Design review: a nanobody against a bacterial winged helix-turn-helix domain

The target was a winged helix-turn-helix domain-containing protein from Bacteria, a fold best known for binding DNA. The binder was a nanobody of 120 residues. Every structure and every outcome described here came from computational prediction; nothing was measured at the bench. Residues are numbered sequentially along each chain as shown, not by an antibody numbering scheme.

Target sequence: RLQARWKDKPIALMPNEYRLLRYLMEQPGHVFSRGQLIAALGKNEQPIDERTVDAWVSRLRRALRDVGAGYPLRTVRSLGYVLDKP

Starting nanobody: QVQLQESGGGLVQAGGSLRLSCAASGSLSDILTMGWYRQAPGKQRELVAAITSDGYLEYANSVKGRFTISRDNAANTVYLQMNSLKPEDTAVYYCNVMDLDDYGEPDDYWGQGTQVTVSS

In the starting model, the nanobody sat on a surface rich in arginine. The target's R51, R59, R61, R62 and R65 all lay in helices there, with a few acidic residues, among them E17 and D49, nearby. CDR1 worked around the target's R51: D30 formed a salt bridge with it, I31 gave it a backbone hydrogen bond, and L32 packed against it and the neighbouring D54 and A55. In CDR2, S53 hydrogen-bonded to R51, while Y56 lay among the target's Q46, I48, T52 and W56 and hydrogen-bonded to N16. E58 formed a salt bridge with the target's R59 but also lay near its E17, and D54 of the binder lay close to the target's D49, a pairing of like charges. CDR3 added salt bridges from E105 to R61 and from D108 to R62, with M98 and P106 against S58. From the framework, Y37 hydrogen-bonded to R62 and L47 packed on M14 and R59.

The first mutant carried S53->P in CDR2. S53 had hydrogen-bonded to the target's R51. In this binder, S53->P was predicted to reduce binding, and the starting design stayed the running best. The model gave no dependable placement for P53, so its new contacts could not be read. A likely reason is that proline's side chain has no polar group with which to replace serine's hydrogen bond.

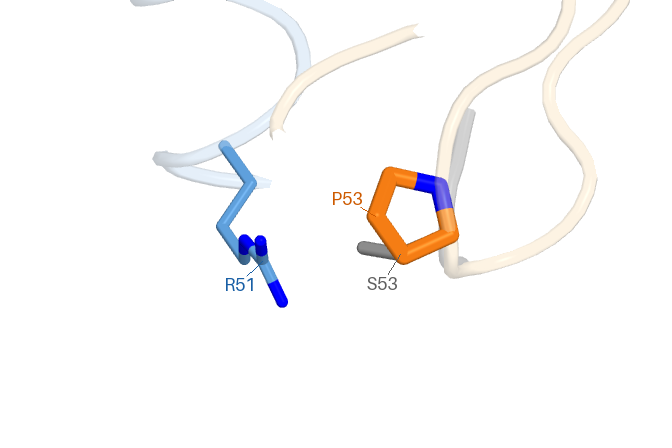
Close-up of S53->P, with the original side chain in gray, the new one in orange and the target's R51 in blue. The close-ups each come from a single predicted structure, whose polar contacts are dashed; some don't hold up in repeat predictions, and the text doesn't count them.

The next mutant carried D30->Y in CDR1, at the residue that formed a salt bridge with the target's R51. The predicted effect of D30->Y on target engagement was a reduction relative to the running best, so the substitution was not kept. Y30 could not be placed reliably. Tyrosine is neutral, so the loss of a negative charge facing an arginine probably contributed.

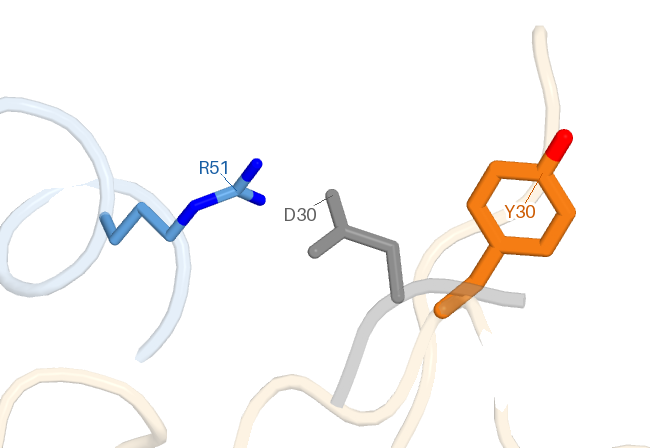
Close-up of D30->Y beside the target's R51.

Three changes were then made together: Y56->K and L57->V in CDR2, and N96->D in CDR3. Y56 had hydrogen-bonded to the target's N16 and packed on Q46, I48, T52 and W56; L57 had given Q46 a backbone hydrogen bond; N96 had only grazed R62. The predicted outcome for binding was a decline, and the starting design remained the running best. None of the three new residues had a trustworthy position. Replacing an aromatic ring with a charged, flexible chain may have cost packing at 56, but the mutant could not separate that from the other two changes.

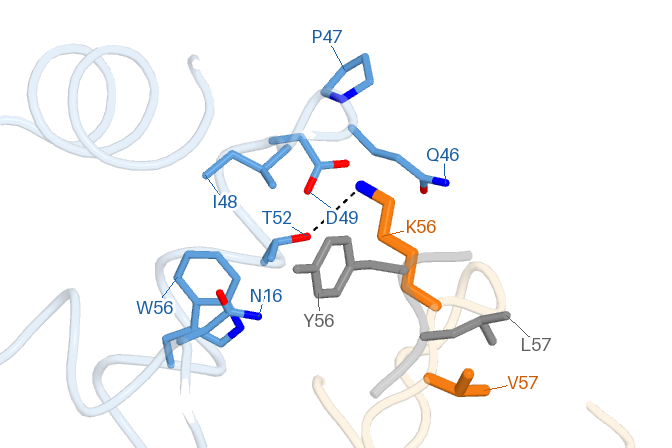
Close-up of Y56->K and L57->V near the target's N16, Q46, I48, T52 and W56.

Y56->V came next, on its own. The tyrosine's contacts were those just described: a hydrogen bond to the target's N16 and packing on Q46, I48, T52 and W56. In this binder, Y56->V was predicted to reduce binding, and it was dropped. V56 was not placed with confidence. Valine is smaller than tyrosine and has neither a ring nor a hydroxyl, so it probably could not fill the same role.

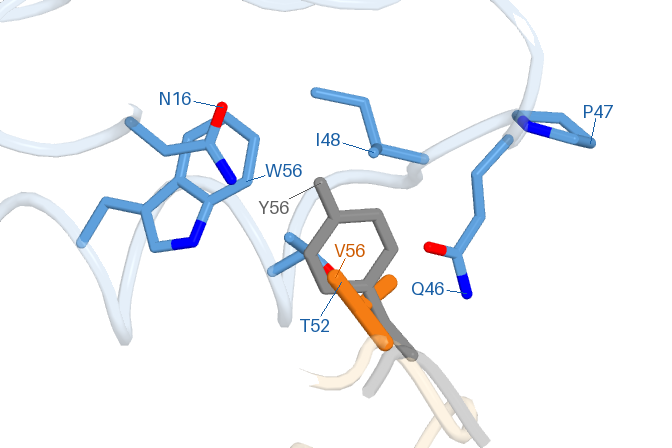
Close-up of Y56->V near the target's N16, Q46, I48, T52 and W56.

The following mutant paired T33->E in CDR1 with L57->T in CDR2. T33 had made only slight contact with the target's A55 and R59, and L57 had given Q46 a backbone hydrogen bond. The predicted effect of T33->E with L57->T on target engagement was a large improvement relative to the running best, and the pair was carried forward. E33 formed a salt bridge with the target's R59 and packed on it and A55. T57 kept only a light touch on Q46, and Y56 lost its hydrogen bond to N16, while the binder's D54 now packed on R51. The new acid-arginine pairing is the likeliest source of the gain, although the two substitutions were not tested apart.

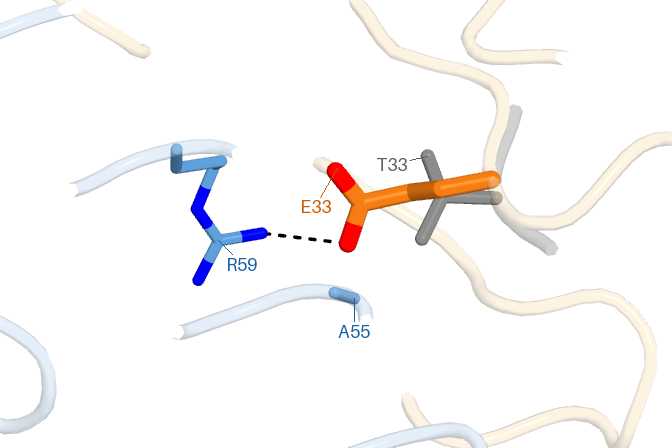
Close-up of T33->E beside the target's A55 and R59.

Three substitutions followed at positions already in contact: D30->E and L32->F in CDR1, and Y56->F in CDR2. D30 held its salt bridge with the target's R51, L32 packed on R51, D54 and A55, and Y56 packed on Q46, I48, T52 and W56. The predicted outcome for binding was a steep decline, and the running best was unchanged. No reliable arrangement emerged for the new side chains. E30 kept the charge and F56 kept the ring, so the broad chemistry does not explain the size of the loss, nor can it be assigned to one position.

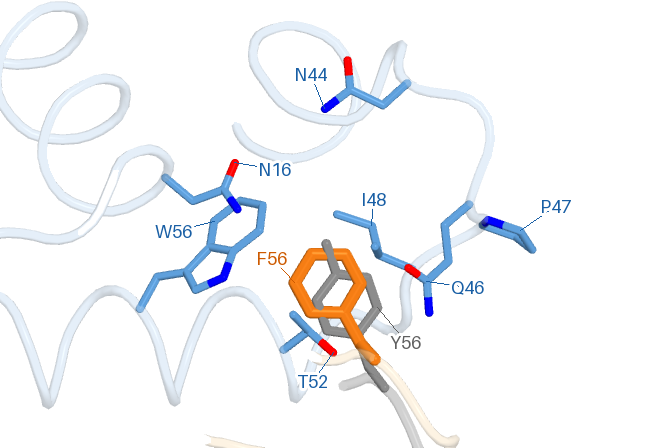
Close-up of Y56->F near the target's N16, N44, Q46, I48, T52 and W56.

The next mutant combined E33->R in CDR1 with P106->I in CDR3. E33 formed the salt bridge with the target's R59 and packed on it and A55; P106 packed on S58. In this binder, the two substitutions together were predicted to reduce binding strongly, and neither was retained. The model settled on no firm position for R33 or I106. Placing a positive charge where an acid had faced R59 would be expected to cause repulsion, though the contribution of P106->I remained unknown.

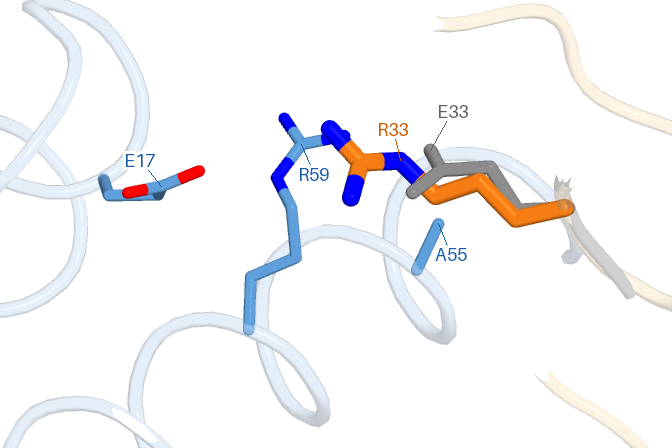
Close-up of E33->R laid onto the earlier design's pose, with the target's E17, A55 and R59.

A triple mutant then carried A50->R and D54->E in CDR2 with L100->F in CDR3. A50 lightly touched the target's R59, the binder's D54 packed on R51 while sitting near the like-charged D49, and L100 brushed R51. The predicted effect of the three substitutions on target engagement was a large reduction relative to the running best, which stood. Their new contacts could not be judged. One plausible cause is the added positive charge at 50, close to R59, but the combination leaves this open.

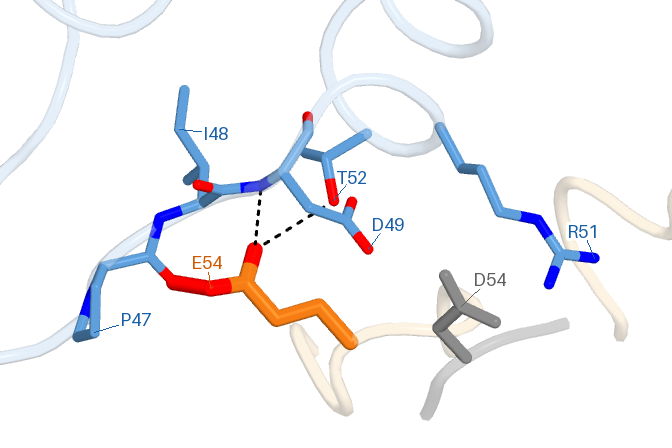
Close-up of D54->E near the target's I48, D49, R51 and T52.

D54->N in CDR2 was the next change, made alone. The binder's D54 packed on the target's R51 and lay close to D49, acid beside acid. The predicted outcome for binding was an improvement, and N54 became part of the running best. The asparagine hydrogen-bonded to D49 and still packed on R51, and Y56 gained a hydrogen bond to Q46. Removing a negative charge while keeping a polar side chain of similar size probably turned an unfavorable neighbour into a partner.

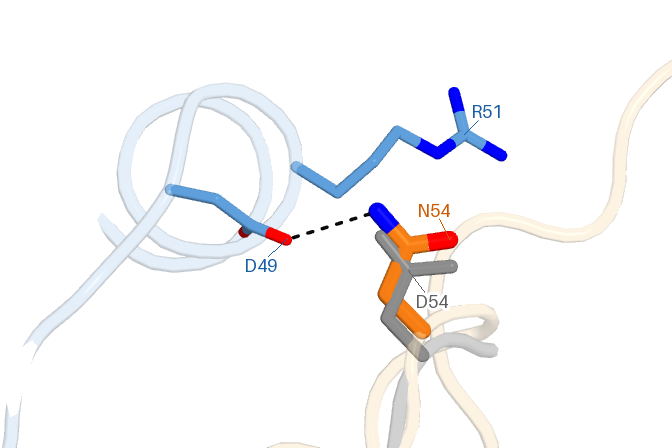
Close-up of D54->N beside the target's D49 and R51.

The following mutant brought together E33->N in CDR1, N54->G in CDR2 and M98->E in CDR3. E33 held the salt bridge with the target's R59 and packed on A55, N54 hydrogen-bonded to D49 and packed on R51, and M98 packed on S58 and R59. In this binder, the three substitutions were predicted to reduce binding strongly, and all were discarded. None of the replacements was positioned convincingly. Asparagine cannot form E33's salt bridge and glycine has no side chain to replace N54's, so either loss may have mattered.

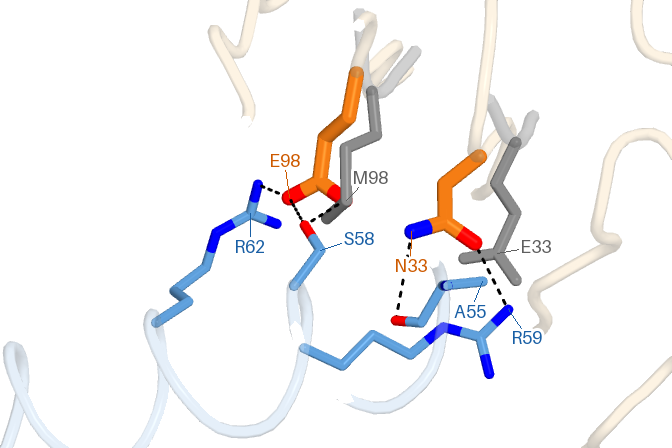
Close-up of E33->N and M98->E near the target's A55, S58, R59 and R62.

L100->F in CDR3 was then examined by itself. L100 had made only marginal contact with the target's R51 and S58. The predicted effect of L100->F on target engagement was comparable to the running best, and the leucine was kept for the time being. F100 packed on the target's D54. The larger aromatic side chain reached a new neighbour, but an acidic residue probably offers an aromatic ring little to gain from.

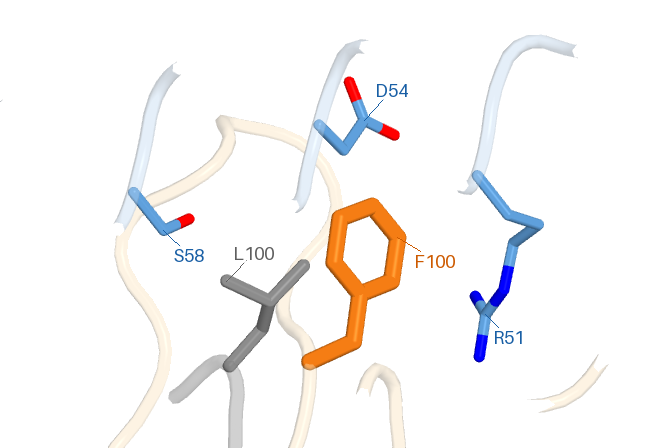
Close-up of L100->F near the target's R51, D54 and S58.

The next mutant joined T52->I and E58->D in CDR2 with E105->D in CDR3. The binder's T52 had lightly touched the target's R51, T52 and A55. E58 formed a salt bridge with R59, hydrogen-bonded to N16 and W56, and packed on W56; E105 hydrogen-bonded to Y71. The predicted outcome for binding was no clear change, so none of the three was carried forward. I52 packed on all three of its neighbours, and N54 gained packing on D49 and a hydrogen bond to the target's T52. D58 kept only its salt bridge with R59, D105 formed one with R61, and Y56 lost packing on I48. Gains and losses may have offset one another, the shorter acid at 58 reaching fewer partners.

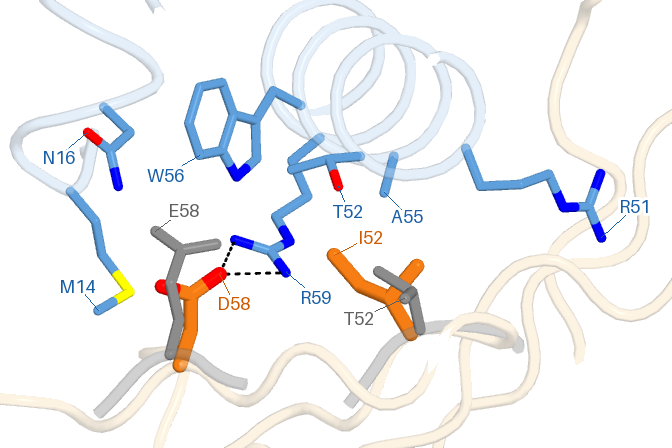
Close-up of E58->D and T52->I near the target's N16, R51, T52, A55, W56 and R59.

Y56->T in CDR2 and N96->Y in CDR3 were introduced together. Y56 hydrogen-bonded to the target's Q46 and packed on Q46, I48, T52 and W56, while N96 only skimmed R62. In this binder, the pair was predicted to reduce binding, and the running best was retained. T56 kept just a faint contact with the target's T52, and Y96 made slight contact with R59 and R62. Y37 packed on R62 and E58 on M14, but E58 no longer packed on W56. The small threonine probably could not replace tyrosine's broad packing, though N96->Y may also have played a part.

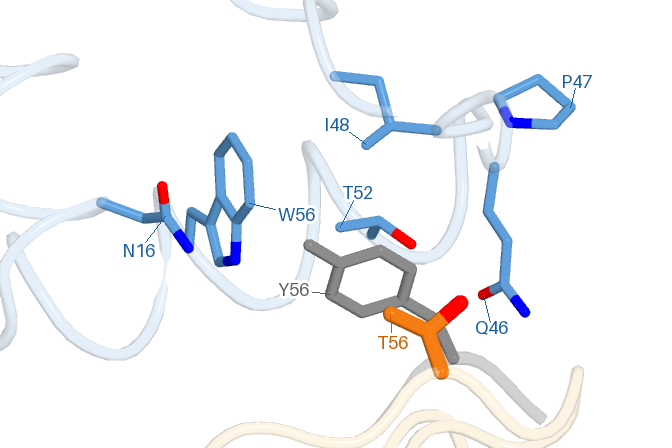
Close-up of Y56->T near the target's N16, Q46, I48, T52 and W56.

Another triple mutant carried T52->I in CDR2 with L100->F and G104->D in CDR3. The binder's T52 lightly touched the target's R51, T52 and A55, L100 skirted R51 and S58, and G104 came near R61. The predicted effect of these substitutions on target engagement was an improvement relative to the running best, and all three were carried forward. I52 packed on R51, T52 and A55, while F100 made only slight contact with R51 and D54. D104 packed on T75 and, through its backbone, hydrogen-bonded to R61 and T75. N54 regained the contacts with D49 and T52 seen with I52 before, and E105 packed on R61. The larger nonpolar side chain at 52 and the new contacts at 104 may both have helped, but their shares were not isolated.

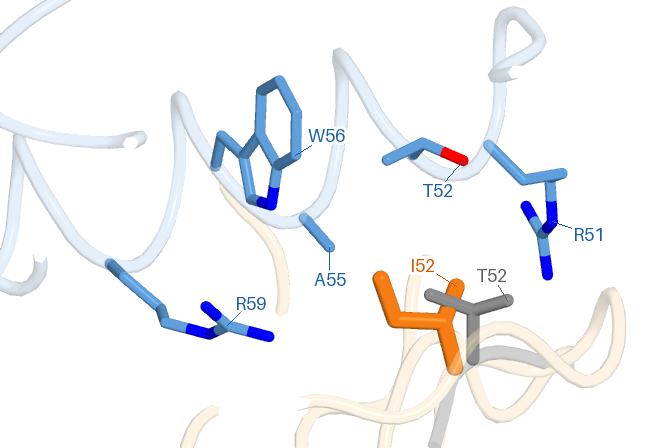
Close-up of T52->I near the target's R51, T52, A55, W56 and R59.

A50->Y in CDR2 was tested next. A50 had only a light contact with the target's R59. The predicted outcome for binding was a decline, and alanine stayed. Y50 packed on R59 and hydrogen-bonded to W56; Y37 gained a hydrogen bond to R59 and Y56 one to N16. In exchange, L47 lost its packing on R59, Y56 its hydrogen bond to Q46, and E58 its hydrogen bond to W56. The bulky ring probably disturbed established contacts, although the mixed changes do not fully explain the result.

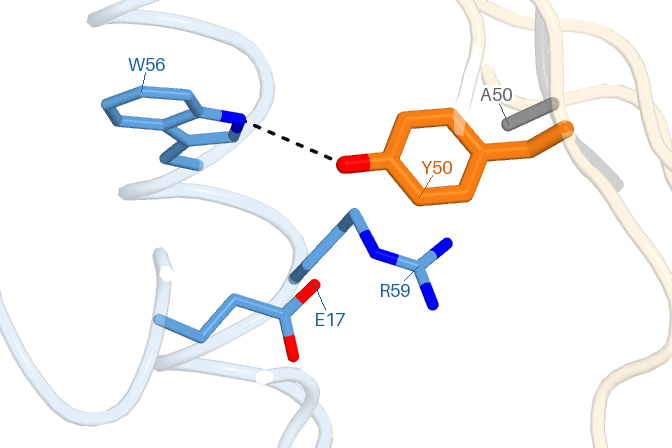
Close-up of A50->Y near the target's E17, W56 and R59.

The next mutant combined N54->S in CDR2 with D102->Y in CDR3. N54 hydrogen-bonded to the target's D49 and T52 and packed on D49 and R51; D102 lay at the edge of R77's reach. In this binder, the two substitutions were predicted to reduce binding, and both were dropped. S54 kept the hydrogen bond to T52 but lost its contacts with D49 and R51. Y102 found no lasting partner, D104 lost its backbone hydrogen bond to T75, and P106 lost its packing on S58. Serine's smaller size probably limited its reach, while the effect of D102->Y could not be separated.

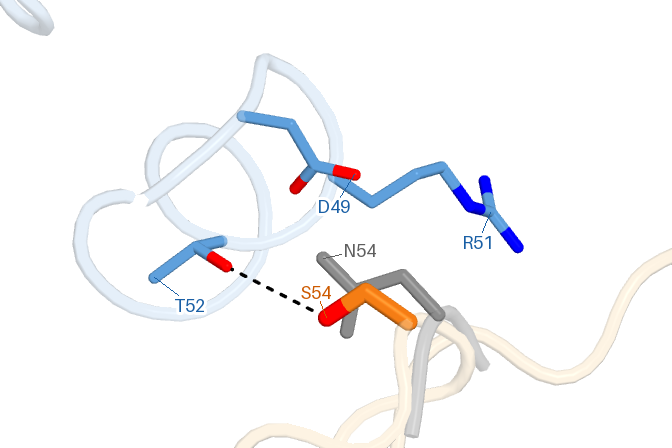
Close-up of N54->S near the target's D49, R51 and T52.

T57->L and Y59->V, both in CDR2, were then made together. T57 touched the target's Q46 only lightly, and Y59 was similarly peripheral to M14. The predicted effect of T57->L with Y59->V on target engagement was comparable to the running best, which was left as it was. L57 and V59 kept the same slight contacts. With so little interface at either position, a change in size or polarity probably had little to act on.

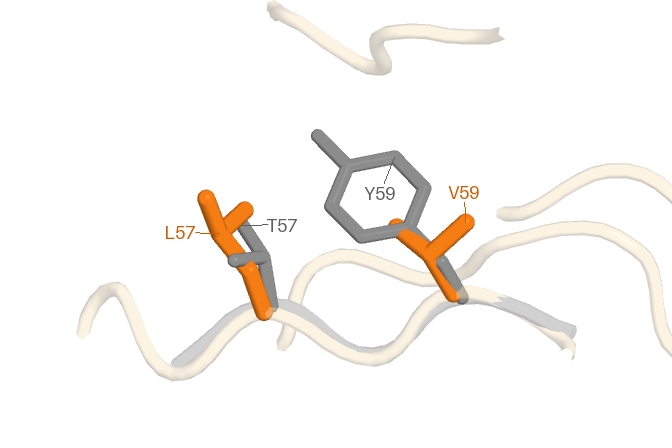
Close-up of Y59->V and T57->L, with no target residue close enough to be drawn.

The next mutant carried L32->D in CDR1, S53->N in CDR2 and E105->S in CDR3. L32 packed on the target's R51, D54 and A55, S53 hydrogen-bonded to R51, and E105 packed on R61 and formed a salt bridge with R65. The predicted outcome for binding was a severe decline, and none of the changes was adopted. D32 formed a salt bridge with R51, but D30 lost its own, and I31 lost its backbone hydrogen bond there. N53 barely reached R51, S105 hydrogen-bonded to R65 and packed on Y71, and L47 no longer packed on R59. F100 gained packing on R51 and A55, while E58 again lay close to the like-charged E17. The new acid at 32 seems to have replaced an existing charge pairing rather than added one, though the three effects remained entangled.

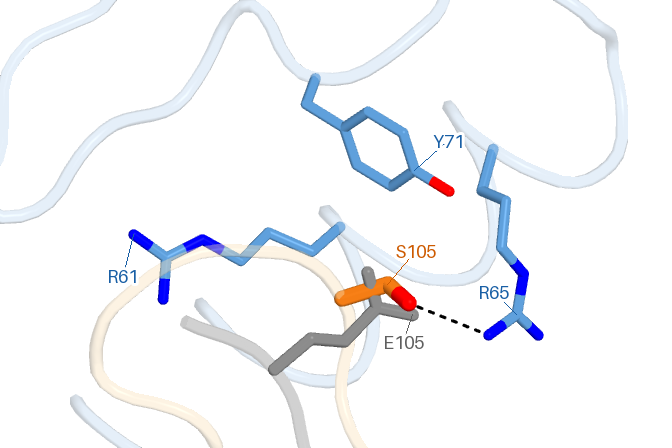
Close-up of E105->S, the old binder laid onto the new pose, with the target's R61, R65 and Y71.

That closed the series. The overall best was the running best formed by T52->I, L100->F and G104->D on top of T33->E, L57->T and D54->N. It was predicted to bind far better than the starting design, and its interface was modelled with confidence.

Final nanobody: QVQLQESGGGLVQAGGSLRLSCAASGSLSDILEMGWYRQAPGKQRELVAAIISNGYTEYANSVKGRFTISRDNAANTVYLQMNSLKPEDTAVYYCNVMDFDDYDEPDDYWGQGTQVTVSS

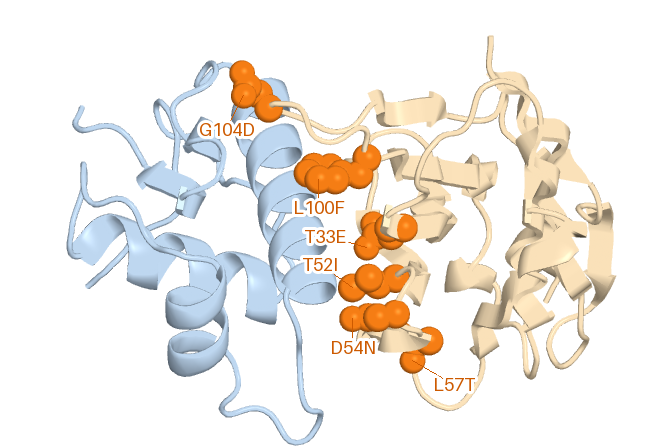
The whole final complex, with the target in pale blue, the binder in pale orange and the side chains that differ from the start as orange spheres.

For this target, the predictions favor a binder that meets the arginines with well-placed acids. Position 33 wants glutamate facing the target's R59; arginine and asparagine there both appeared in mutants predicted to be far weaker, though always with other changes. Position 30 wants aspartate for R51: tyrosine alone was unfavorable, and glutamate was tried only within a poor combination. Acids at 58, 105 and 108 also pair with arginines in the final model. Aspartate at 58 and 105 was tolerated in one combination, whereas serine at 105 appeared in a much weaker one.

Position 56 wants tyrosine, whose ring packs among Q46, I48, T52 and W56. Valine alone was predicted to be worse, and lysine, phenylalanine and threonine each appeared in declining combinations. Position 54 favors asparagine, which suits D49 better than aspartate did; glutamate, glycine and serine fared poorly, but never alone. Serine at 53 should stay, with proline the clearest change to avoid. Leucine at 32 is the cautious choice, since phenylalanine and aspartate were tested only in losing groups.

Position 50 favors a small residue: tyrosine alone was unfavorable, and arginine, tried in a group, would add positive charge near R59. Isoleucine at 52 and aspartate at 104 look useful, though their benefit was never isolated. Positions 57, 59 and 100 look more permissive and offer less to gain. Overall, the predictions favor keeping the acids opposite the arginines, keeping the ring at 56, and avoiding both extra positive charge near R59 and acids crowded against D49.